Mutations in a Minibinder Against a Bacterial DUF6398 Protein

A tryptophan in a loop is the most distinctive residue of the site examined here, on a bacterial DUF6398 domain-containing protein. The structures and the effects on binding described below were all computed, and none was measured.

Target sequence: MTSKQKRAVEHNQSGLAFYDSWQIEKAVDAFAAAVSDDPENPEYHLNLTRAYTRGGDYDQAMAALGGYLQTETEGDVAARYEQLFSTGLDDVESNLIEGMKQLDLDLPQIGKAIQMWLEYRIAIGRRPLRTPKPSLWAGALVYAIVKVNFLEIGRSQIVAVFGISERSLKEKYQEIVETLDLMPADYRYFTGEENPLDKLVEAAQLLEQLDRHFQED

Starting minibinder, 65 residues: MIEEIREEQREVVKDVPDLKEAYEEYSPGMNLHQLMDFLVIAVVAKELGISLEEAGERIDRYFNS

Here is the predicted structure of the unmutated complex.
């Protein structure tokens, strides 16, 4: 391994630490330095894509993804990322639209669920992603939108619409929360026209009612 | 974009002296995600009249339920 390749590894390690702690500008700088020092390593291009995506700079994320696709040698991983930018809907997106309409959710909420699915697929990096049950992923994404936005839609309604179990829904939801580092009123996926913190004021009673429910078990 | 969100955060905390003081002390060392997480906890604590620690625990129970 050359000295430039050793520096690239160090830059990438720093970038991952910055990315994980939401220091996105520093993460971008570190991953860009790794790409500069070792431009043939697909992992550094993909990590730069992930950092730009988490930072909301989608134009630069797309450019970095081009560098990833030009360098990646694992054909099935590359194909997965290539499909993100096709013009068609995948099976998860089709299930999202159909199921969210049945739940009387509106276009902005459907749009945020689709955005969340895109960002999840990028955030997972080179890790395996399998969707043998697209309705499970769609249900879990809807549940994430519900929890972020404090919507009055329960797990029982979601599992009925998507034909899934509550256990599998909760497990998949937890995977989404961890991968995206979701929070309530998450500014990335909040659908209100106003400040999401104003919605929290309105939602405080819901949080209190939910807490009383668990205590009465 | 970041500065716009910070302006909104200042508006949320300006009328709650204890939160405003904490925000001004700690926010320069926080990234945007940390600031939003802090404000989520702070708003819940204020509305329910509970501690920040208890608010955080309730939010975790809600979000992980």
């Amino acid at each position: 391994m050359t000295s430039k390749q050793k520096r690239a590894v160090e830059h990438n390690q720093s970038g991952l630490a910055f990315y994980d702690s939401w220091q996105i500008e520093k993460a971008v700088d570190a991953f860009a330095a790794a790409v500069s020092d070792d431009p043939e390593n697909p992992e550094y291009h993909l990590n730069l894509t992930r950092a730009y995506t988490r930072g909301g700079d989608y134009d630069q994320a797309m450019a970095a993804l081009g560098g990833y696709l030009q360098t990646e040698t694992e054909g099935d991983v590359a194909a997965r990322y290539e499909q993100l930018f096709s013009t068609g809907l995948d099976d998860v997106e089709s299930n999202l639209i159909e199921g969210m309409k049945q739940l009387d959710l509106d276009l902005p909420q459907i749009g945020k669920a689709i955005q969340m699915w895109l960002e999840y697929r990028i955030a997972i990096g080179r890790r395996p992603l399998r969707t043998p049950k697209p309705s499970l992923w769609a249900g879990a994404l809807v549940y994430a939108i519900v929890k972020v936005n404090f919507l009055e839609i329960g797990r029982s309604q979601i599992v009925a619409v998507f034909g899934i179990s509550e256990r599998s829904l909760k497990e998949k939801y937890q995977e989404i929360v961890e991968t995206l580092d979701l929070m309530p009123a998450d500014y990335r996926y909040f659908t209100g026209e106003e400040n999401p913190l104003d919605k929290l004021v309105e939602a405080a009673q819901l949080l209190e009612q939910l807490d009383r429910h668990f205590q009465e078990d | 974009m970041i500065e716009e969100i910070r302006e909104e955060q200042r508006e949320v905390v300006k009328d709650v002296p204890d939160l405003k003081e904490a925000y001004e002390e700690y926010s320069p060392g926080m990234n945007l995600h940390q600031l939003m997480d802090f404000l989520v906890i702070a708003v819940v604590a204020k509305e329910l009249g509970i501690s920040l620690e208890e608010a955080g625990e309730r939010i975790d129970r809600y979000f992980n339920s």

Each round was compared with the parent sequence, the best design up to that point. Mutations were carried forward only where stated.

1. D37L replaced an aspartate in binder helix 3 that grazed target Met183. The mutation was predicted to be damaging. The variant could not be placed reliably on the target, which so faint an original contact does not explain.

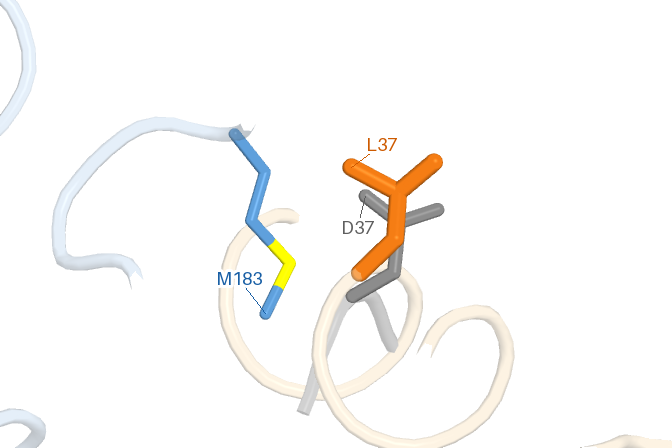
D37L beside target Met183, with the old side chain gray, the new one orange and target residues blue. In every panel, a dashed line is a polar contact in that particular model; the description keeps to bonds found in a majority of the models.

2. V43F changed a helix 3 valine that brushed target Leu197, Leu200 and Val201, while S65W changed the terminal serine, hydrogen-bonded to target Tyr143, Lys147 and Arg155. The pair was predicted to be tolerated. Phe43 rested on Leu197 and Val201, and Trp65 spread over target Tyr143, Arg155, Glu166, Leu169, Lys170 and Tyr173. This packing may only have offset the loss of the serine's bonds and of binder Arg58's salt bridge to target Asp211.

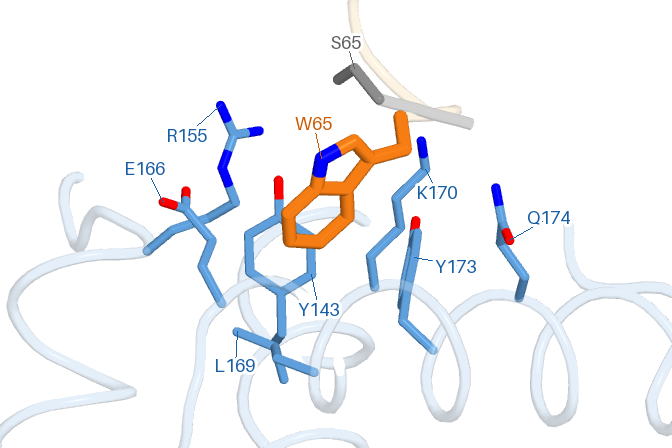
S65W with target Tyr143, Arg155, Glu166, Leu169, Lys170 and Tyr173.

3. F63E exchanged a helix 4 phenylalanine nestled among target Lys147, Val148, Val177, Leu182, Met183 and Pro184. Predicted binding was weaker, and no dependable arrangement of the complex emerged. This largely nonpolar pocket probably accommodated a carboxylate poorly.

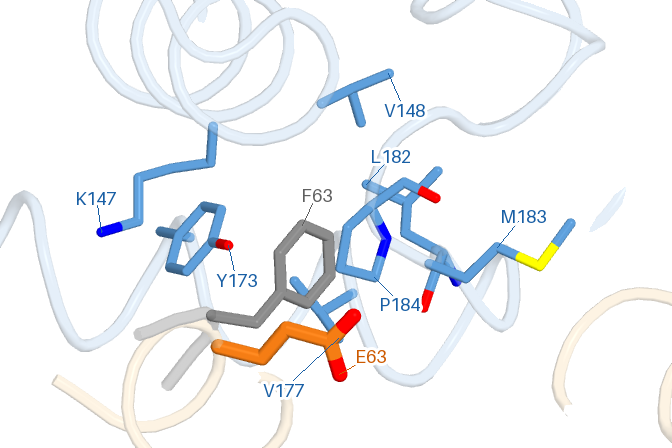
F63E laid onto the parent's pose, among target Lys147, Val148, Val177 and Leu182 to Pro184.

4. I59F enlarged a helix 4 isoleucine that lay against target Pro184. Predicted binding was essentially unchanged. The ring kept that contact and also reached target Phe150 and Leu207, without evident benefit.

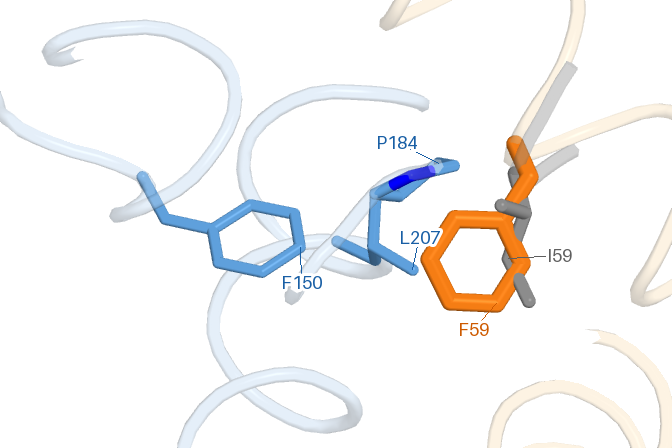
I59F with target Phe150, Pro184 and Leu207.

5. M36N replaced a helix 3 methionine that touched target Met183 and Tyr187. It was predicted to be advantageous and entered the parent sequence. Asn36 retained both contacts and hydrogen-bonded to the backbone of target Pro184 and Tyr187. Pairing an amide with the loop's main chain likely outweighed the loss of binder Arg58's salt bridge.

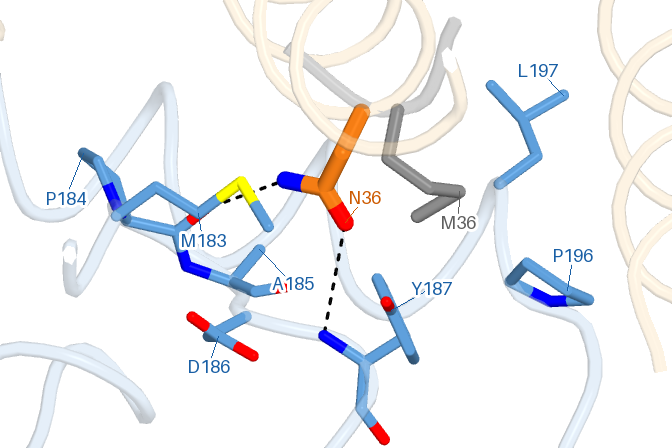
M36N beside the target loop from Met183 to Tyr187.

6. N36L exchanged that hydrogen-bonding asparagine for a nonpolar residue of similar size. Predicted binding was weaker. Leu36 still met target Met183 and Tyr187 but, like methionine, made no bonds to the backbone, suggesting that the amide was what distinguished asparagine.

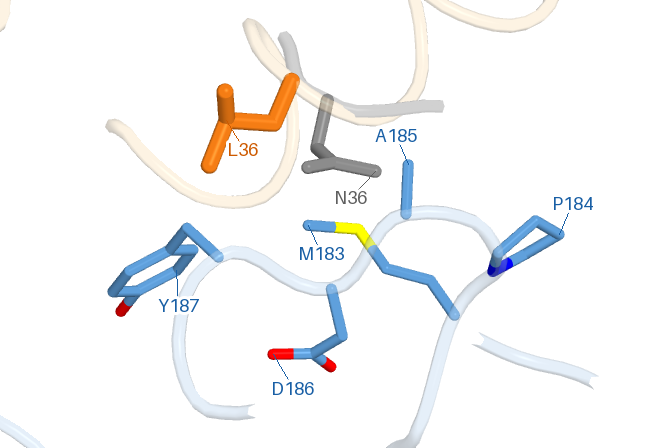
N36L with target residues Met183 to Tyr187.

7. E8D shortened a helix 1 glutamate that had no lasting contact with the target. The change was predicted to be tolerated. Asp8 only skimmed target Pro196, apparently too lightly to matter.

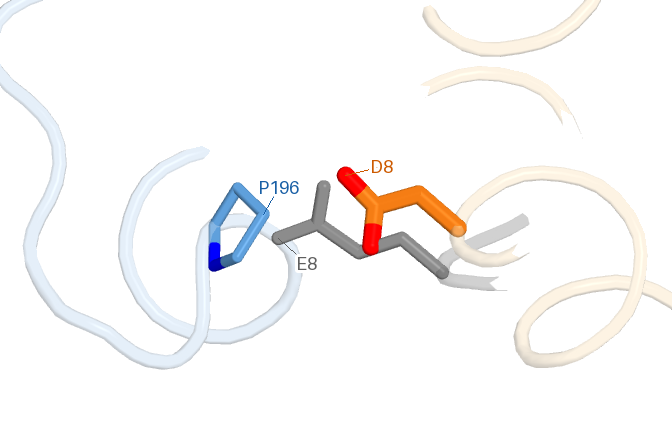
E8D near target Pro196.

8. I59V trimmed the helix 4 isoleucine resting on target Pro184. Predicted binding was stronger, and the mutation was kept. Val59 still touched the proline, while binder Arg58 regained its salt bridge to target Asp211 and binder Asn36 lost its packing against target Tyr187. The smaller residue may have let helix 4 settle differently, although the tolerance of phenylalanine argues against a simple size rule.

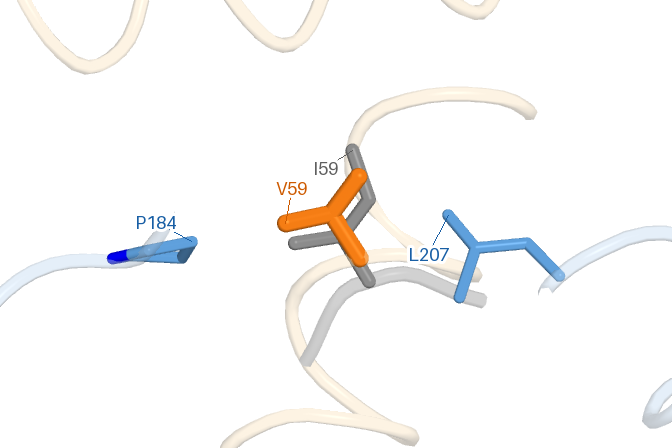
I59V with target Pro184 and Leu207.

9. L48F altered a helix 3 leucine in contact with target Ala204 and Glu208. This was predicted to be damaging. Phe48 kept both partners, but binder Val44 parted from target Ala204 and Leu207, and binder Glu47 from target Val201. The bulkier ring plausibly propped the two helices apart.

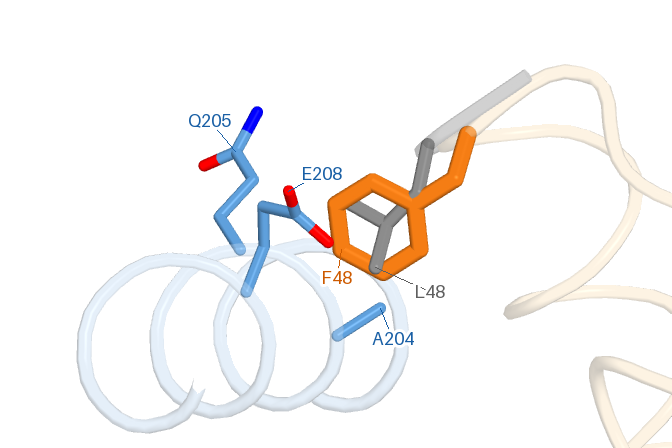
L48F with target Ala204, Gln205 and Glu208.

10. N31L replaced a binder loop asparagine that lay against target Trp22 and hydrogen-bonded to the backbone of target Ser21. Predicted binding was far weaker, and the binder's placement became uncertain. Leucine's side chain cannot make that bond, which may have anchored the loop.

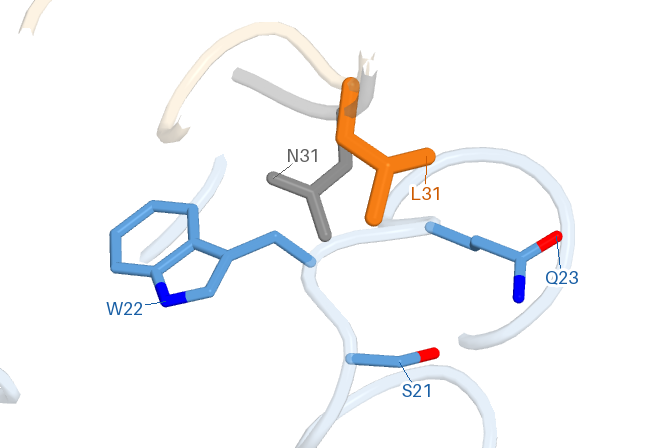
N31L with target Ser21, Trp22 and Gln23.

11. H33F changed a helix 3 histidine that touched target Trp22 and Met183 and hydrogen-bonded to target Asp181, while R61G removed a helix 4 arginine paired with target Asp211. Together they were predicted to be severely damaging. Phe33 preserved the packing without the hydrogen bonds, Gly61 made no stable contact, and binder Tyr62 lost its bond to the backbone of target Val146. Lost polar contacts or a helix loosened by glycine could be responsible, but neither mutation was tested alone.

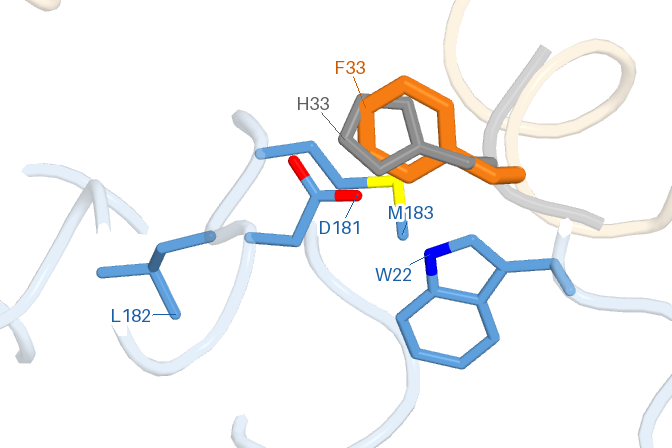
H33F with target Trp22, Asp181, Leu182 and Met183.

12. I5F and E8M both altered helix 1, where Ile5 touched target Tyr187 and Glu8 had no regular partner. Predicted binding was far stronger, and both joined the parent sequence. Phe5 stayed against Tyr187, and Met8 reached target Pro196 and Leu197. Aromatic pairing and wider nonpolar coverage could each have helped, though their shares were not separated.

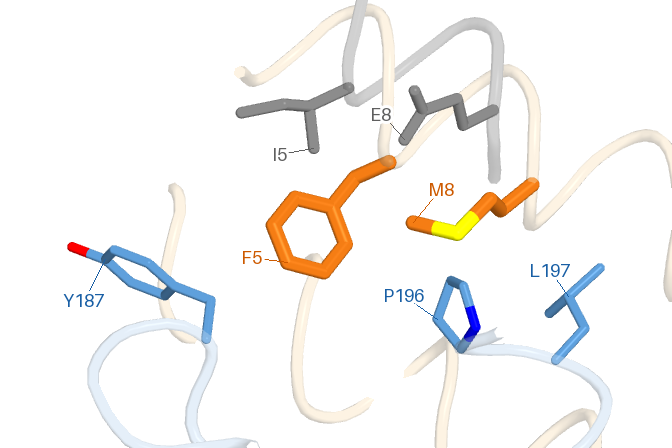
I5F and E8M with target Tyr187, Pro196 and Leu197, the old binder laid onto the new pose.

13. R61N replaced the helix 4 arginine that formed a salt bridge with target Asp211. It was predicted to be tolerated, although Asn61 made no persistent contact. The bridge thus seemed dispensable, pointing to the histidine's removal or to glycine itself as the trouble in round 11.

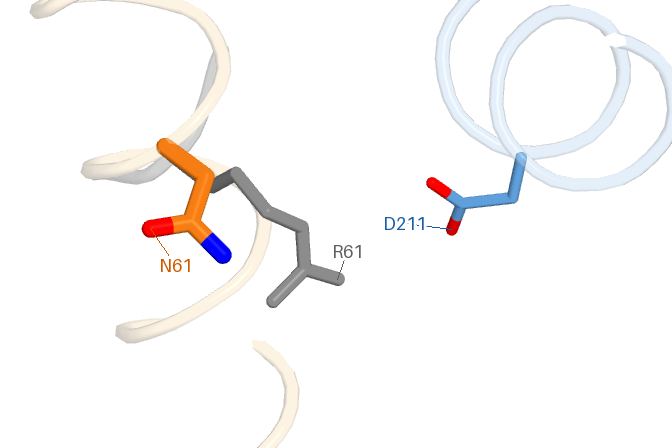
R61N near target Asp211.

14. E11Y changed a helix 1 glutamate that grazed target Leu197, and F63Y added a hydroxyl to the pocket-filling ring of helix 4. The combination was predicted to be damaging. Tyr11 settled on Leu197, but Tyr63 lost target Val177, Leu182 and Met183, and binder Tyr62 lost its bond to the backbone of target Lys147. A poor fit of the hydroxyl seems likely, although E11Y may have contributed.

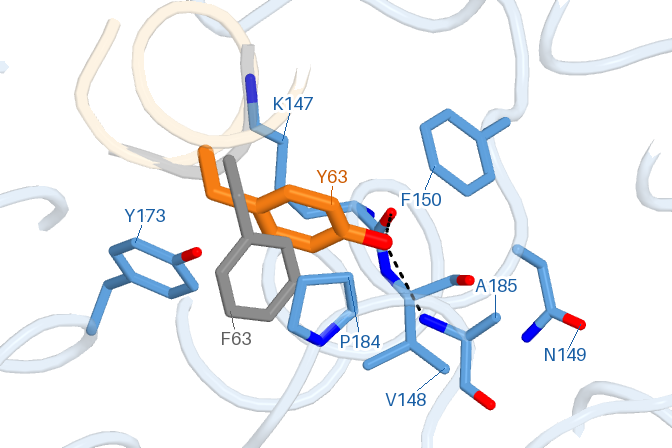
F63Y with target Lys147, Val148, Tyr173 and Pro184.

15. Y62Q replaced a helix 4 tyrosine that contacted target Lys147, Phe150, Leu207 and Leu210 and bonded to the backbone of target Val146 and Lys147. Predicted binding was much weaker. Gln62 retained the leucine contacts and its own main-chain bond to Lys147, but lost the rest, and binder Arg58's salt bridge disappeared. Glutamine probably lacked the breadth and reach of the phenolic ring.

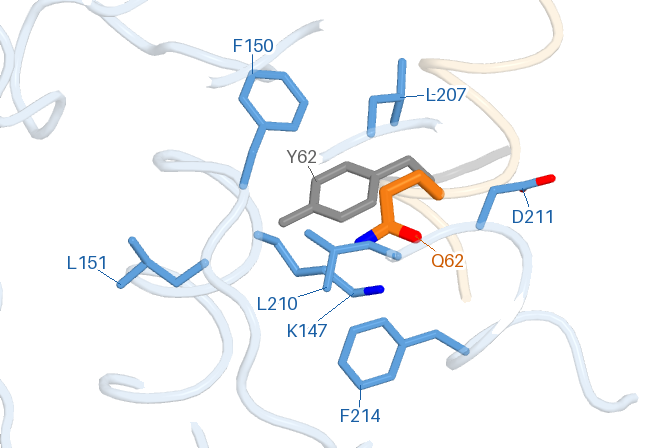
Y62Q with target Lys147, Phe150, Leu207 and Leu210.

16. R58E reversed the charge of another helix 4 arginine bridged to target Asp211. Predicted binding stayed about level. Glu58 sat near the like-charged aspartate, while binder Glu11 gained contact with target Leu197. Charge pairing here apparently counted for little, perhaps because water screened it.

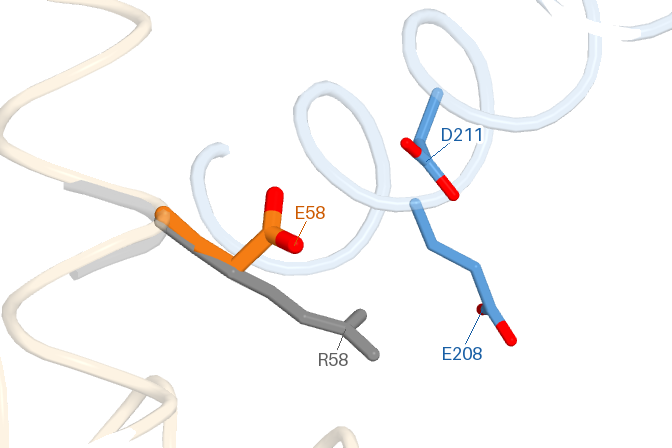
R58E with target Glu208 and Asp211.

17. A42L enlarged a helix 3 alanine with no sustained target contact. The mutation was predicted to be advantageous and was retained. Leu42 did not engage the target either, though binder Glu11 came to rest on target Leu197. The contacts leave the gain largely unexplained, with improved packing inside the binder one possibility.

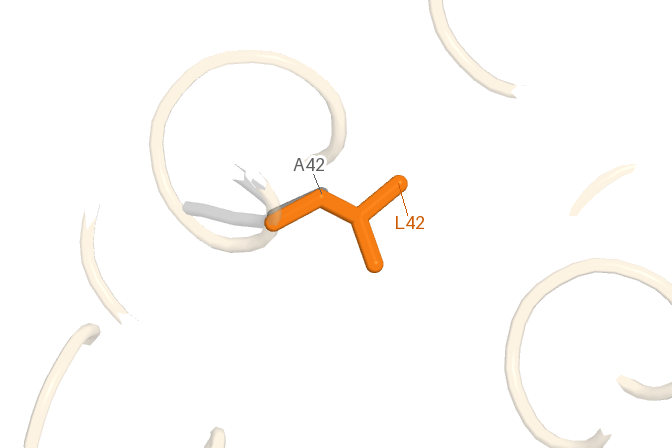
A42L, with no target residue near enough to be drawn.

The best design combined I5F, E8M, M36N, A42L and I59V. Its predicted binding was far stronger than that of the start, and its interface was modelled with confidence.

Final sequence: MIEEFREMQREVVKDVPDLKEAYEEYSPGMNLHQLNDFLVILVVAKELGISLEEAGERVDRYFNS

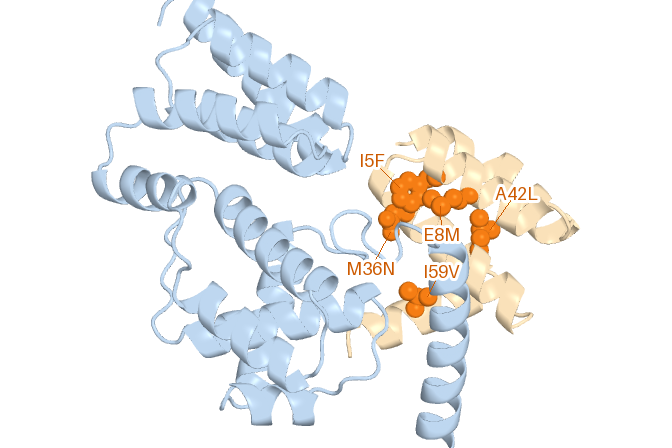
The final complex, with the target pale blue, the binder pale orange and side chains that differ from the start as orange spheres.

The predictions favored a binder that combines nonpolar packing with hydrogen bonds to the target's backbone. On binder helix 4, this meant tyrosine at 62, reaching the main chain of target Val146 and Lys147, phenylalanine at 63 in the neighboring pocket, and a compact valine at 59. Facing target Trp22 and the loop from Asp181 to Tyr187, the preferred binder residues were the hydrogen-bonding Asn31 and Asn36 and, less certainly, His33. Hydrophobic residues were favored at binder positions 5 and 8 as a pair, as was leucine at 42, outside the interface.

The predictions disfavored leucine at binder positions 31, 36 and 37, phenylalanine at 48, loss of the ring at 62, and a carboxylate or possibly a hydroxyl at 63. They gave little weight to either salt bridge with target Asp211, and did not reward added aromatic bulk at 59 or at 43 and 65 together.